# Side-chain replacements in a nanobody against a Porphyromonas YwqK antitoxin

The target is a YwqK family antitoxin from a Porphyromonas toxin-antitoxin system, possibly one domain of it. The binder is a 115-residue nanobody. All structures and binding effects described here are computed, not measured in a laboratory.

Target sequence: MCLISFGEDRPSPTGVYESRYPDGTLRERCAYKDYKWEGLFERWHPNGQLSERCFYRGGLLDGLSEWWLDNGQISIRRTYKRGKLDGLYEEWYDNGQLKFRVECRCGRPHGLFQEWYDTGELKSSVMCNNGEIEKQWRQ

Starting design: QVQLQESGGGLVQAGGSLRLSCAASGSISEDSEMTWYRQAPGKQREWVATMSPFNYKSYASSVEGRFTLSRDNAKNTVYLQMNSLKPEDTAVYYCNLREERGRYWGQGTQVTVSS

Predicted starting complex, target first:
């Protein structure tokens, strides 16, 4: 969630708001409409690289949400629709190798769910239906 | 605001076990992510294990097979069972919660493994 700052006056109900680390480096930027998150939310690591980028609509995650390590490597990517996971959800190991990938619908695994070892070797591949793994799919 | 409280650290001999707890002050959503990190003196913070959505559990290679994540949703708590502990596991262990309303850190709990 985007927090402007503890102890500061609340921002206007609509606008773009920022917060900074003690050294003045940008820490967080978020947009509001009618007292709700609306549009782009971004957060940065202390070294100035982007750490988080999410999209909100009416106060709910809607669209792509991405998280990065402080070296610029992607760590997590999720697709949301009206606050629920809907679309692709991926995570990576710190070495940049894909850890798992799962298709989601309405907040549940629905479709292919794959995972890999940090070597890049496939560990498992299953099909899910509304949160349940189908036994006939084992690759 | 969610507050996190780690517990369960202590001094243990090599080969021993400890169970760390990370208790949240409120409900943990289904699409939240709870991560354990550790930091030894003079070293950078190191990823240990993550409880991802859909109860997906992942572990750093240095701890896989020895450490196990579990969750008690009634207590809003995630556990890290640490078996076959080695002196190299000595560190302060931190939990981190990422969820829709924010990212939260605990204060840390010391684990010391004597040879």

Numbering is sequential along each chain and follows no antibody scheme.

The starting design lies against a face made largely of strands. In CDR1, the Asp31 backbone hydrogen-bonds to target Arg78, and Glu33 sits near target Glu91. CDR2 places Ser52, Pro53, Phe54, Tyr56 and Ser58 along a surface that includes target Tyr89, Glu91, Lys99 and Phe100. CDR3 reaches target Glu52, Leu61 and Trp67, while framework Glu64 forms a salt bridge with target Lys123.

## 1. p.Glu33Leu

Here p.Glu33Leu is examined in CDR1, where the glutamate lies close to the like charge of target Glu91. Predicted binding is greatly enhanced, and this mutant becomes the best design so far.

Leu33 packs on target Ile76, and binder Glu100 gains a hydrogen bond to target Tyr56. The likely benefit is twofold: repulsion between two carboxylates disappears, and a hydrophobic contact takes its place.

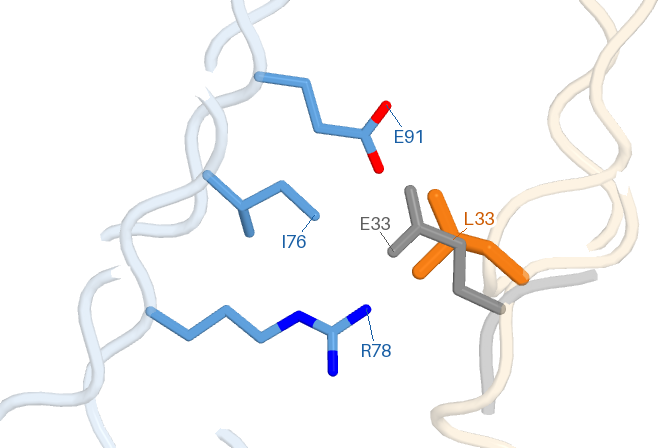
Binder p.Glu33Leu beside target Ile76, Arg78 and Glu91, with the old side chain gray, the new one orange and target residues blue. Throughout, dashed lines are the polar contacts of just the one model drawn; some don't hold up in repeat predictions, and the text doesn't count them.

## 2. p.Ser52Asp/p.Arg101Asn

Ser52 in CDR2 hydrogen-bonds to target Glu91. Arg101 in CDR3 packs on target Ile4 and Trp37 and makes a backbone hydrogen bond to target Arg43. Following both replacements, the modelled complex shows severely impaired binding, and the pair is dropped.

No reliable pose emerges. Aspartate may be repelled by Glu91, and asparagine lacks arginine's reach, but the two effects cannot be separated.

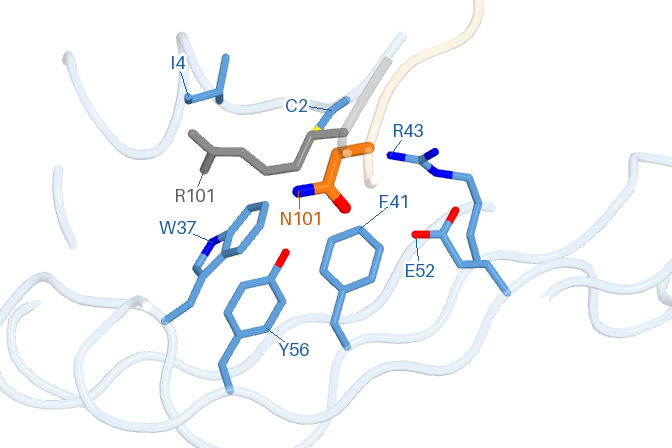
Binder p.Arg101Asn, overlaid on the earlier pose, near target Ile4, Trp37 and Arg43.

## 3. p.Asp31Gly/p.Arg103Tyr

Besides its backbone bond to target Arg78, Asp31 now packs against and hydrogen-bonds to target Tyr80. Arg103 in CDR3 forms a salt bridge with target Glu52, close to the like-charged target Arg43. For this mutant, we'd expect binding to be much weaker than that of the best design so far, which stays in place.

The binder's placement is uncertain. Glycine offers Tyr80 no side chain and tyrosine cannot form a salt bridge, so either replacement could contribute.

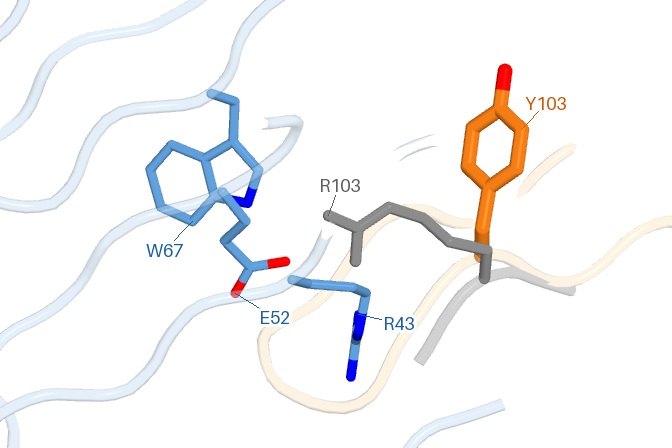
Binder p.Arg103Tyr, overlaid on the earlier pose, with target Arg43, Glu52 and Trp67.

## 4. p.Ser52Ala/p.Arg103Asp

These replacements remove the Ser52 hydroxyl that bonds to target Glu91 and reverse the charge that pairs with target Glu52. Judged against the best design so far, they confer greatly diminished predicted binding and are set aside.

The pose shifts. Ala52 only grazes target Tyr89 and Glu91, Asp103 finds no lasting partner, and binder Leu33 leaves target Ile76. The missing hydrogen bond and an acid introduced near Glu52 are both plausible causes.

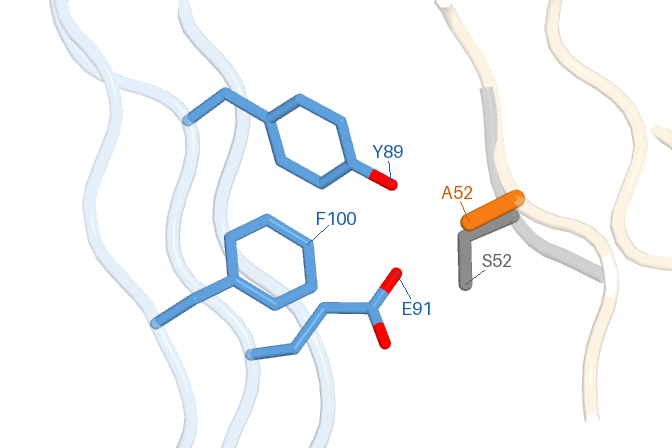
Binder p.Ser52Ala with target Tyr89, Glu91 and Phe100.

## 5. p.Leu33Ile

Here p.Leu33Ile is examined, exchanging the leucine that rests on target Ile76 for its isomer. Computed binding is diminished, so leucine stays.

Ile33 packs on target Arg78 instead, and binder Glu100 loses its bond to target Tyr56. Shape appears to matter as well as hydrophobicity: isoleucine branches nearer the backbone and may present its bulk less well to Ile76.

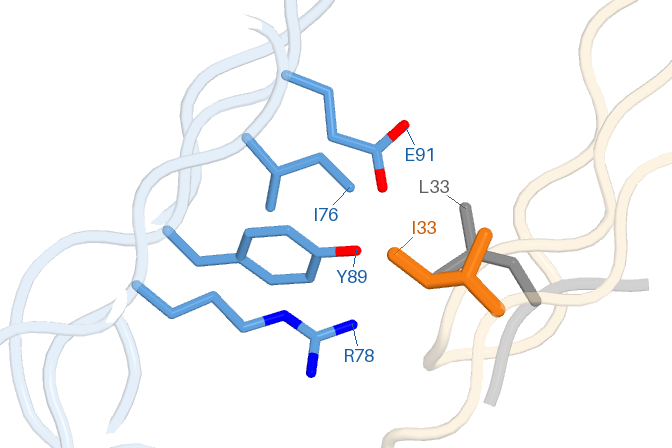
Binder p.Leu33Ile among target Ile76, Arg78, Tyr89 and Glu91.

## 6. p.Phe54Met

Phe54 in CDR2 nestles among target Leu85, Tyr89, Cys104, Gly107, Arg108 and Pro109. Following p.Phe54Met, the complex is predicted to show sharply impaired binding, and the replacement is discarded.

Methionine keeps much of this packing but misses Leu85 and Gly107. A slender, flexible chain probably fills the pocket less well than a flat ring.

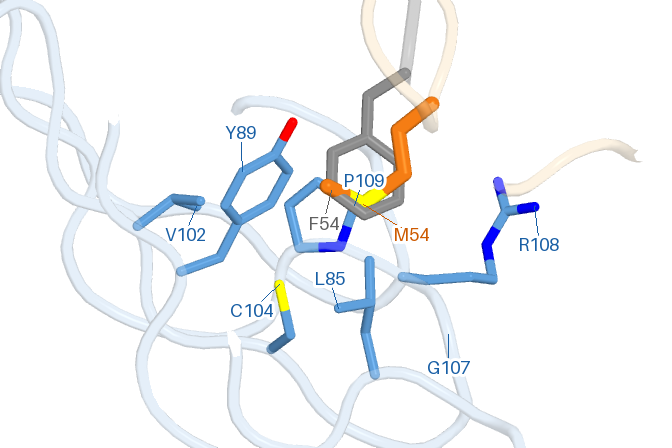
Binder p.Phe54Met with target Leu85, Tyr89, Cys104, Gly107 and Pro109.

## 7. p.Phe54Asp

A short acid now replaces the ring lying between target Leu85, Tyr89 and Pro109. For p.Phe54Asp, we'd expect far weaker binding than for the best design so far, so phenylalanine remains.

The binder adopts a different pose, with Asp54 forming a salt bridge to target Lys135. Burying a carboxylate in the largely nonpolar pocket is presumably too costly, and the new ion pair does not appear to compensate.

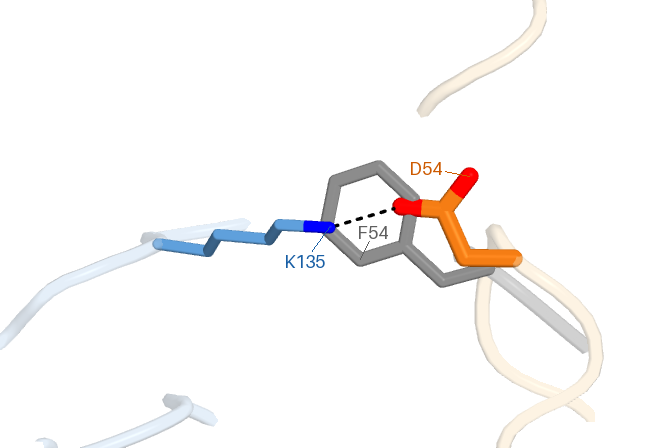
Binder p.Phe54Asp and target Lys135, with the earlier binder overlaid on the new pose.

## 8. p.Asp31Glu/p.Glu100Tyr

Asp31 contacts target Arg78 and Tyr80, while Glu100 in CDR3 packs on target Tyr56 and Leu61 and hydrogen-bonds to that tyrosine. Judged against the best design so far, the pair confers much poorer modelled binding and is not kept.

Glu31 retains the backbone bond to Arg78 but trades Tyr80 for target Leu85. Tyr100 merely brushes target Leu60, Leu61 and Gly83. The pose shifts, separating binder Leu33 from target Ile76 and binder Arg101 from target Trp37. Either larger side chain could be displacing the loops.

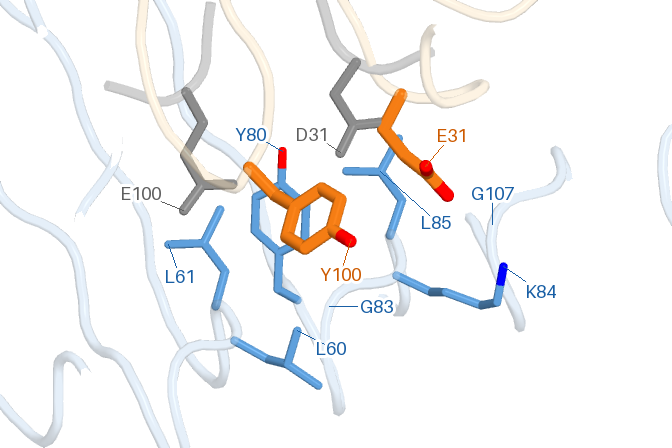
Binder p.Asp31Glu/p.Glu100Tyr near target Leu60, Leu61, Tyr80, Gly83 and Leu85.

## 9. p.Pro53Leu/p.Arg98Lys

Here p.Pro53Leu/p.Arg98Lys is examined. Pro53 in CDR2 rests on target Tyr89, and Arg98 in CDR3 on target Ile76. Predicted binding is greatly diminished, and neither replacement goes forward.

The mutant has no dependable pose. Lysine preserves the charge, whereas losing proline may loosen CDR2, but this pair alone cannot show which matters.

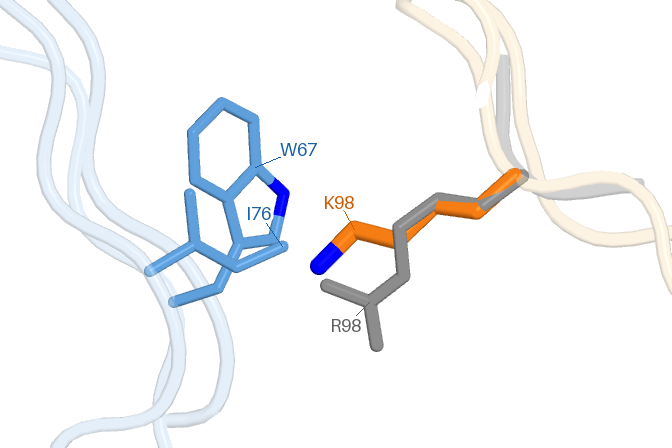
Binder p.Arg98Lys, overlaid on the earlier pose, beside target Trp67 and Ile76.

## 10. p.Phe54Ile

A branched aliphatic residue replaces the ring in the pocket lined by target Leu85, Tyr89, Cys104 and Pro109. Following p.Phe54Ile, computed binding is heavily impaired, and the best design so far stands.

Ile54 touches target Tyr89, Pro109 and Phe113 but misses the rest of the pocket, and binder Glu100 loses its bond to target Tyr56. As with methionine, hydrophobicity seems insufficient without a ring's breadth.

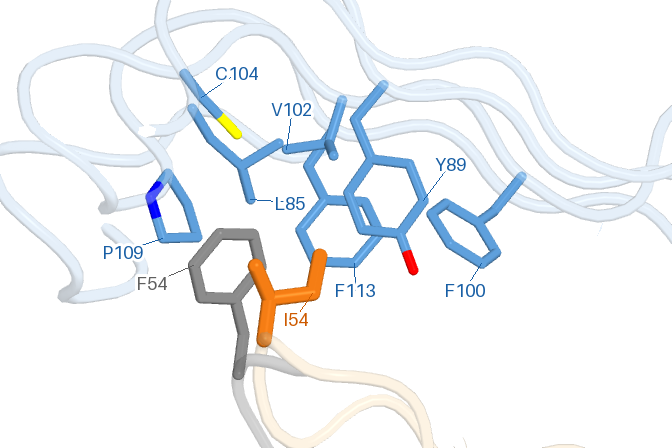
Binder p.Phe54Ile with target Leu85, Tyr89, Cys104, Pro109 and Phe113.

## 11. p.Pro53Val

This mutant changes only the proline that packs on target Tyr89. We'd expect its binding to be much weaker than that of the best design so far, so proline is retained.

Again no trustworthy pose is found, this time after a single replacement. Valine is similar in size, which suggests that proline's backbone constraint matters, perhaps by positioning neighbouring Phe54. The same loss could account for mutant 9.

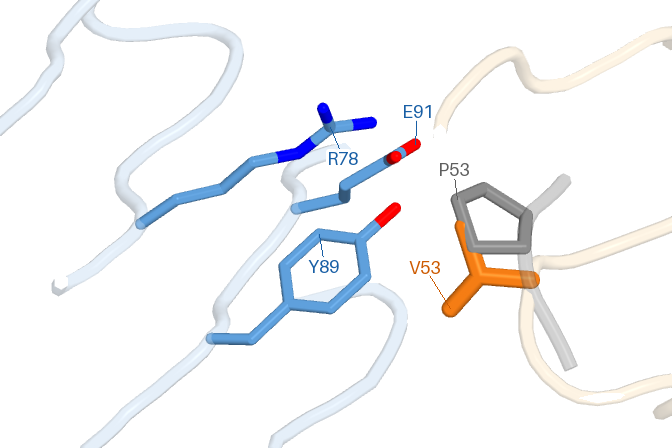
Binder p.Pro53Val, overlaid on the earlier pose, with target Arg78, Tyr89 and Glu91.

## 12. p.Tyr56Gly

Binder Tyr56 in CDR2 packs on target Lys99, Phe100, Phe113 and Glu115, and hydrogen-bonds to the last. Judged against the best design so far, p.Tyr56Gly confers greatly reduced predicted binding and is dropped.

The binder docks differently, with Gly56 only skimming target Glu91 and Lys99. Removing the side chain probably removes an anchor, and glycine may also make the loop more flexible.

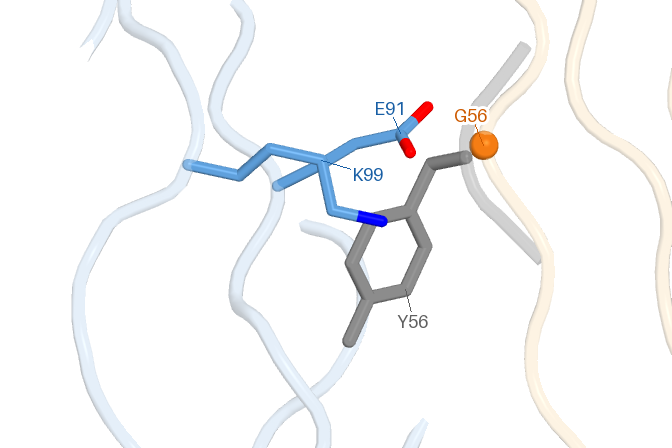
Binder p.Tyr56Gly near target Glu91 and Lys99, with the earlier binder overlaid on the new pose.

## 13. p.Gly102Tyr

Here p.Gly102Tyr is examined at a CDR3 position with no persistent target contact. Modelled binding is essentially unaffected, and glycine stays.

Tyr102 lightly touches target Ser5 and Trp37. Binder Phe54 gains target Val102, while binder Leu33 loses target Ile76. The ring seems to be accommodated at the edge of the interface without adding much.

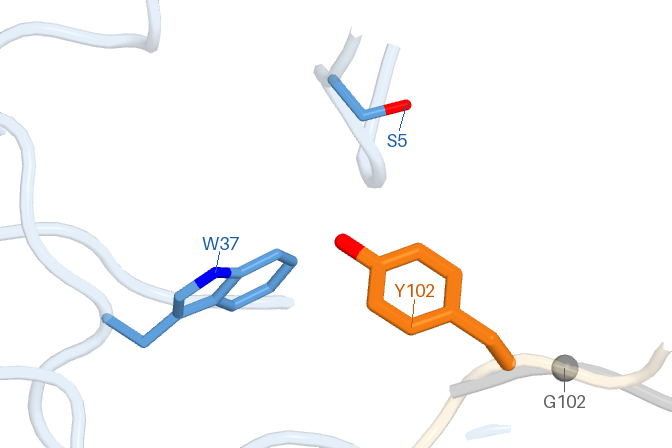
Binder p.Gly102Tyr beside target Ser5 and Trp37.

## 14. p.Glu99Arg/p.Glu100Pro

In CDR3, Glu99 has no regular partner on the target, while Glu100 packs on target Tyr56 and Leu61 and hydrogen-bonds to the tyrosine. Following both replacements, the complex shows improved predicted binding and becomes the best design so far.

Pro100 packs on target Leu61 and Trp67, and Arg99 just grazes Trp67. Binder Arg101 gains a backbone bond to target Glu52, and binder Ser52 packs on target Phe100. Binder Arg103 loses its salt bridge to Glu52 but also escapes target Arg43. Proline may stiffen the loop against a nonpolar patch, and the charge change may help, though neither replacement is tested alone.

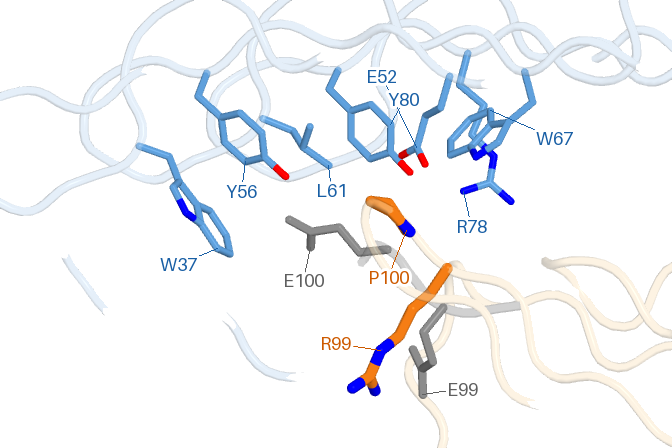
Binder p.Glu99Arg/p.Glu100Pro with target Glu52, Tyr56, Leu61 and Trp67.

## 15. p.Phe54Trp

A larger aromatic replaces the ring held among target Leu85, Tyr89, Cys104, Gly107, Arg108 and Pro109. For p.Phe54Trp, we'd expect binding on par with the best design so far, which keeps phenylalanine.

Trp54 preserves these contacts except Gly107 and adds target Trp137, which binder Tyr56 also reaches. Binder Ser52 loses target Phe100. Set beside methionine, isoleucine and aspartate, this suggests that the pocket favors an aromatic ring, with no evident reward for extra size.

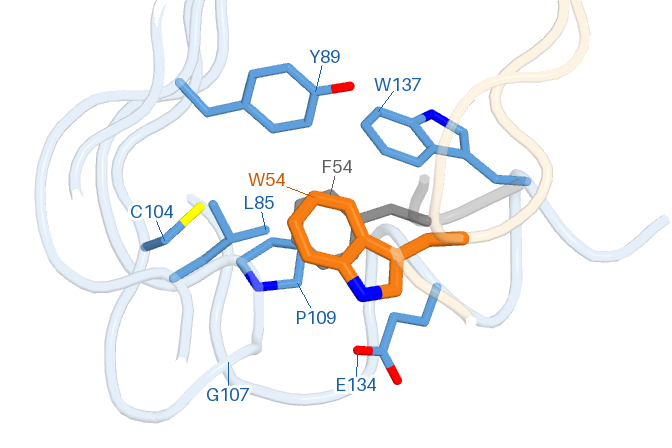
Binder p.Phe54Trp with target Leu85, Tyr89, Cys104, Pro109 and Trp137.

## 16. p.Arg98Leu

Arg98 in CDR3 now lies against target Trp67. Judged against the best design so far, p.Arg98Leu confers improved computed binding and is carried forward.

Leu98 also packs on Trp67. Binder Arg103 gains a hydrogen bond to target Ser51, while binder Asp31 loses its bond to target Tyr80 and binder Ser52 is off target Phe100. The contacts alone do not explain the gain, but leucine may cover the indole ring without the cost of partly burying a charge.

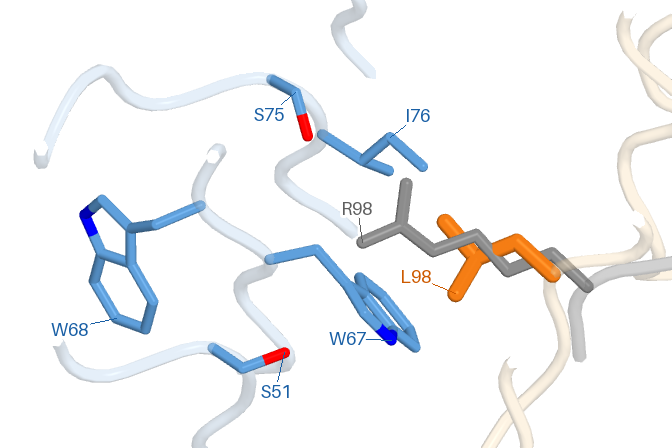
Binder p.Arg98Leu near target Ser51, Trp67 and Ile76.

## 17. p.Tyr56Gln

Here p.Tyr56Gln is examined, replacing the binder tyrosine that packs on target Phe100 and Phe113 and hydrogen-bonds to target Glu115. Predicted binding is greatly diminished, so tyrosine stays.

Gln56 keeps Phe100 and the Glu115 bond but loses Phe113, which binder Phe54 picks up along with target Val102 as the pose shifts. Framework Trp47 leaves target Lys99, and binder Arg103 leaves target Ser51. Together with the glycine mutant, this suggests that the ring matters and the hydrogen bond alone is not enough.

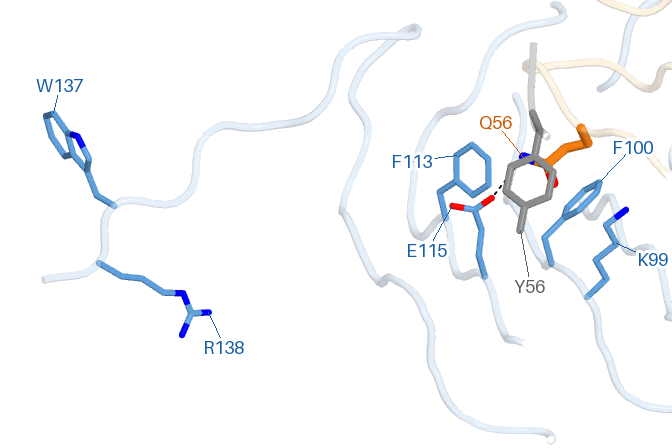
Binder p.Tyr56Gln with target Lys99, Phe100, Phe113 and Glu115.

## The final design

The best design overall is mutant 16, carrying p.Glu33Leu/p.Arg98Leu/p.Glu99Arg/p.Glu100Pro. Its interface is modelled with confidence, and its predicted binding is far better than that of the starting design.

Final sequence: QVQLQESGGGLVQAGGSLRLSCAASGSISEDSLMTWYRQAPGKQREWVATMSPFNYKSYASSVEGRFTLSRDNAKNTVYLQMNSLKPEDTAVYYCNLLRPRGRYWGQGTQVTVSS

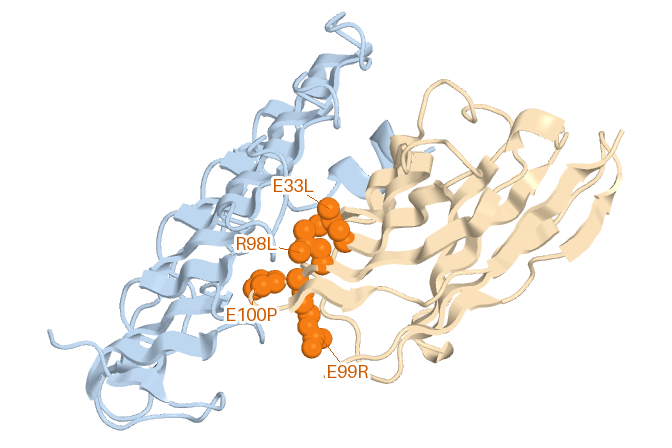
The final complex, with the target pale blue, the binder pale orange and side chains that differ from the start as orange spheres.

## What this target wants from a binder

The predictions favor a CDR2 with proline at 53 against target Tyr89, phenylalanine or tryptophan at 54 in the pocket around target Leu85, Cys104 and Pro109, and tyrosine at 56 against target Phe100, Phe113 and Glu115. In CDR1 they prefer leucine at 33, beside target Ile76, to either glutamate or isoleucine.

In CDR3 they favor compact nonpolar residues against target Trp67 and Leu61: leucine at 98 and proline at 100, the latter supported only together with Arg99. Binder Asp31, Ser52, Arg101 and Arg103 supply hydrogen bonds and seem worth keeping, although each is changed only in combination.

The predictions argue against an acid at binder position 33, close to target Glu91, against giving up the proline at 53, and against nonaromatic residues at 54 or 56, even ones that preserve some of the original contacts.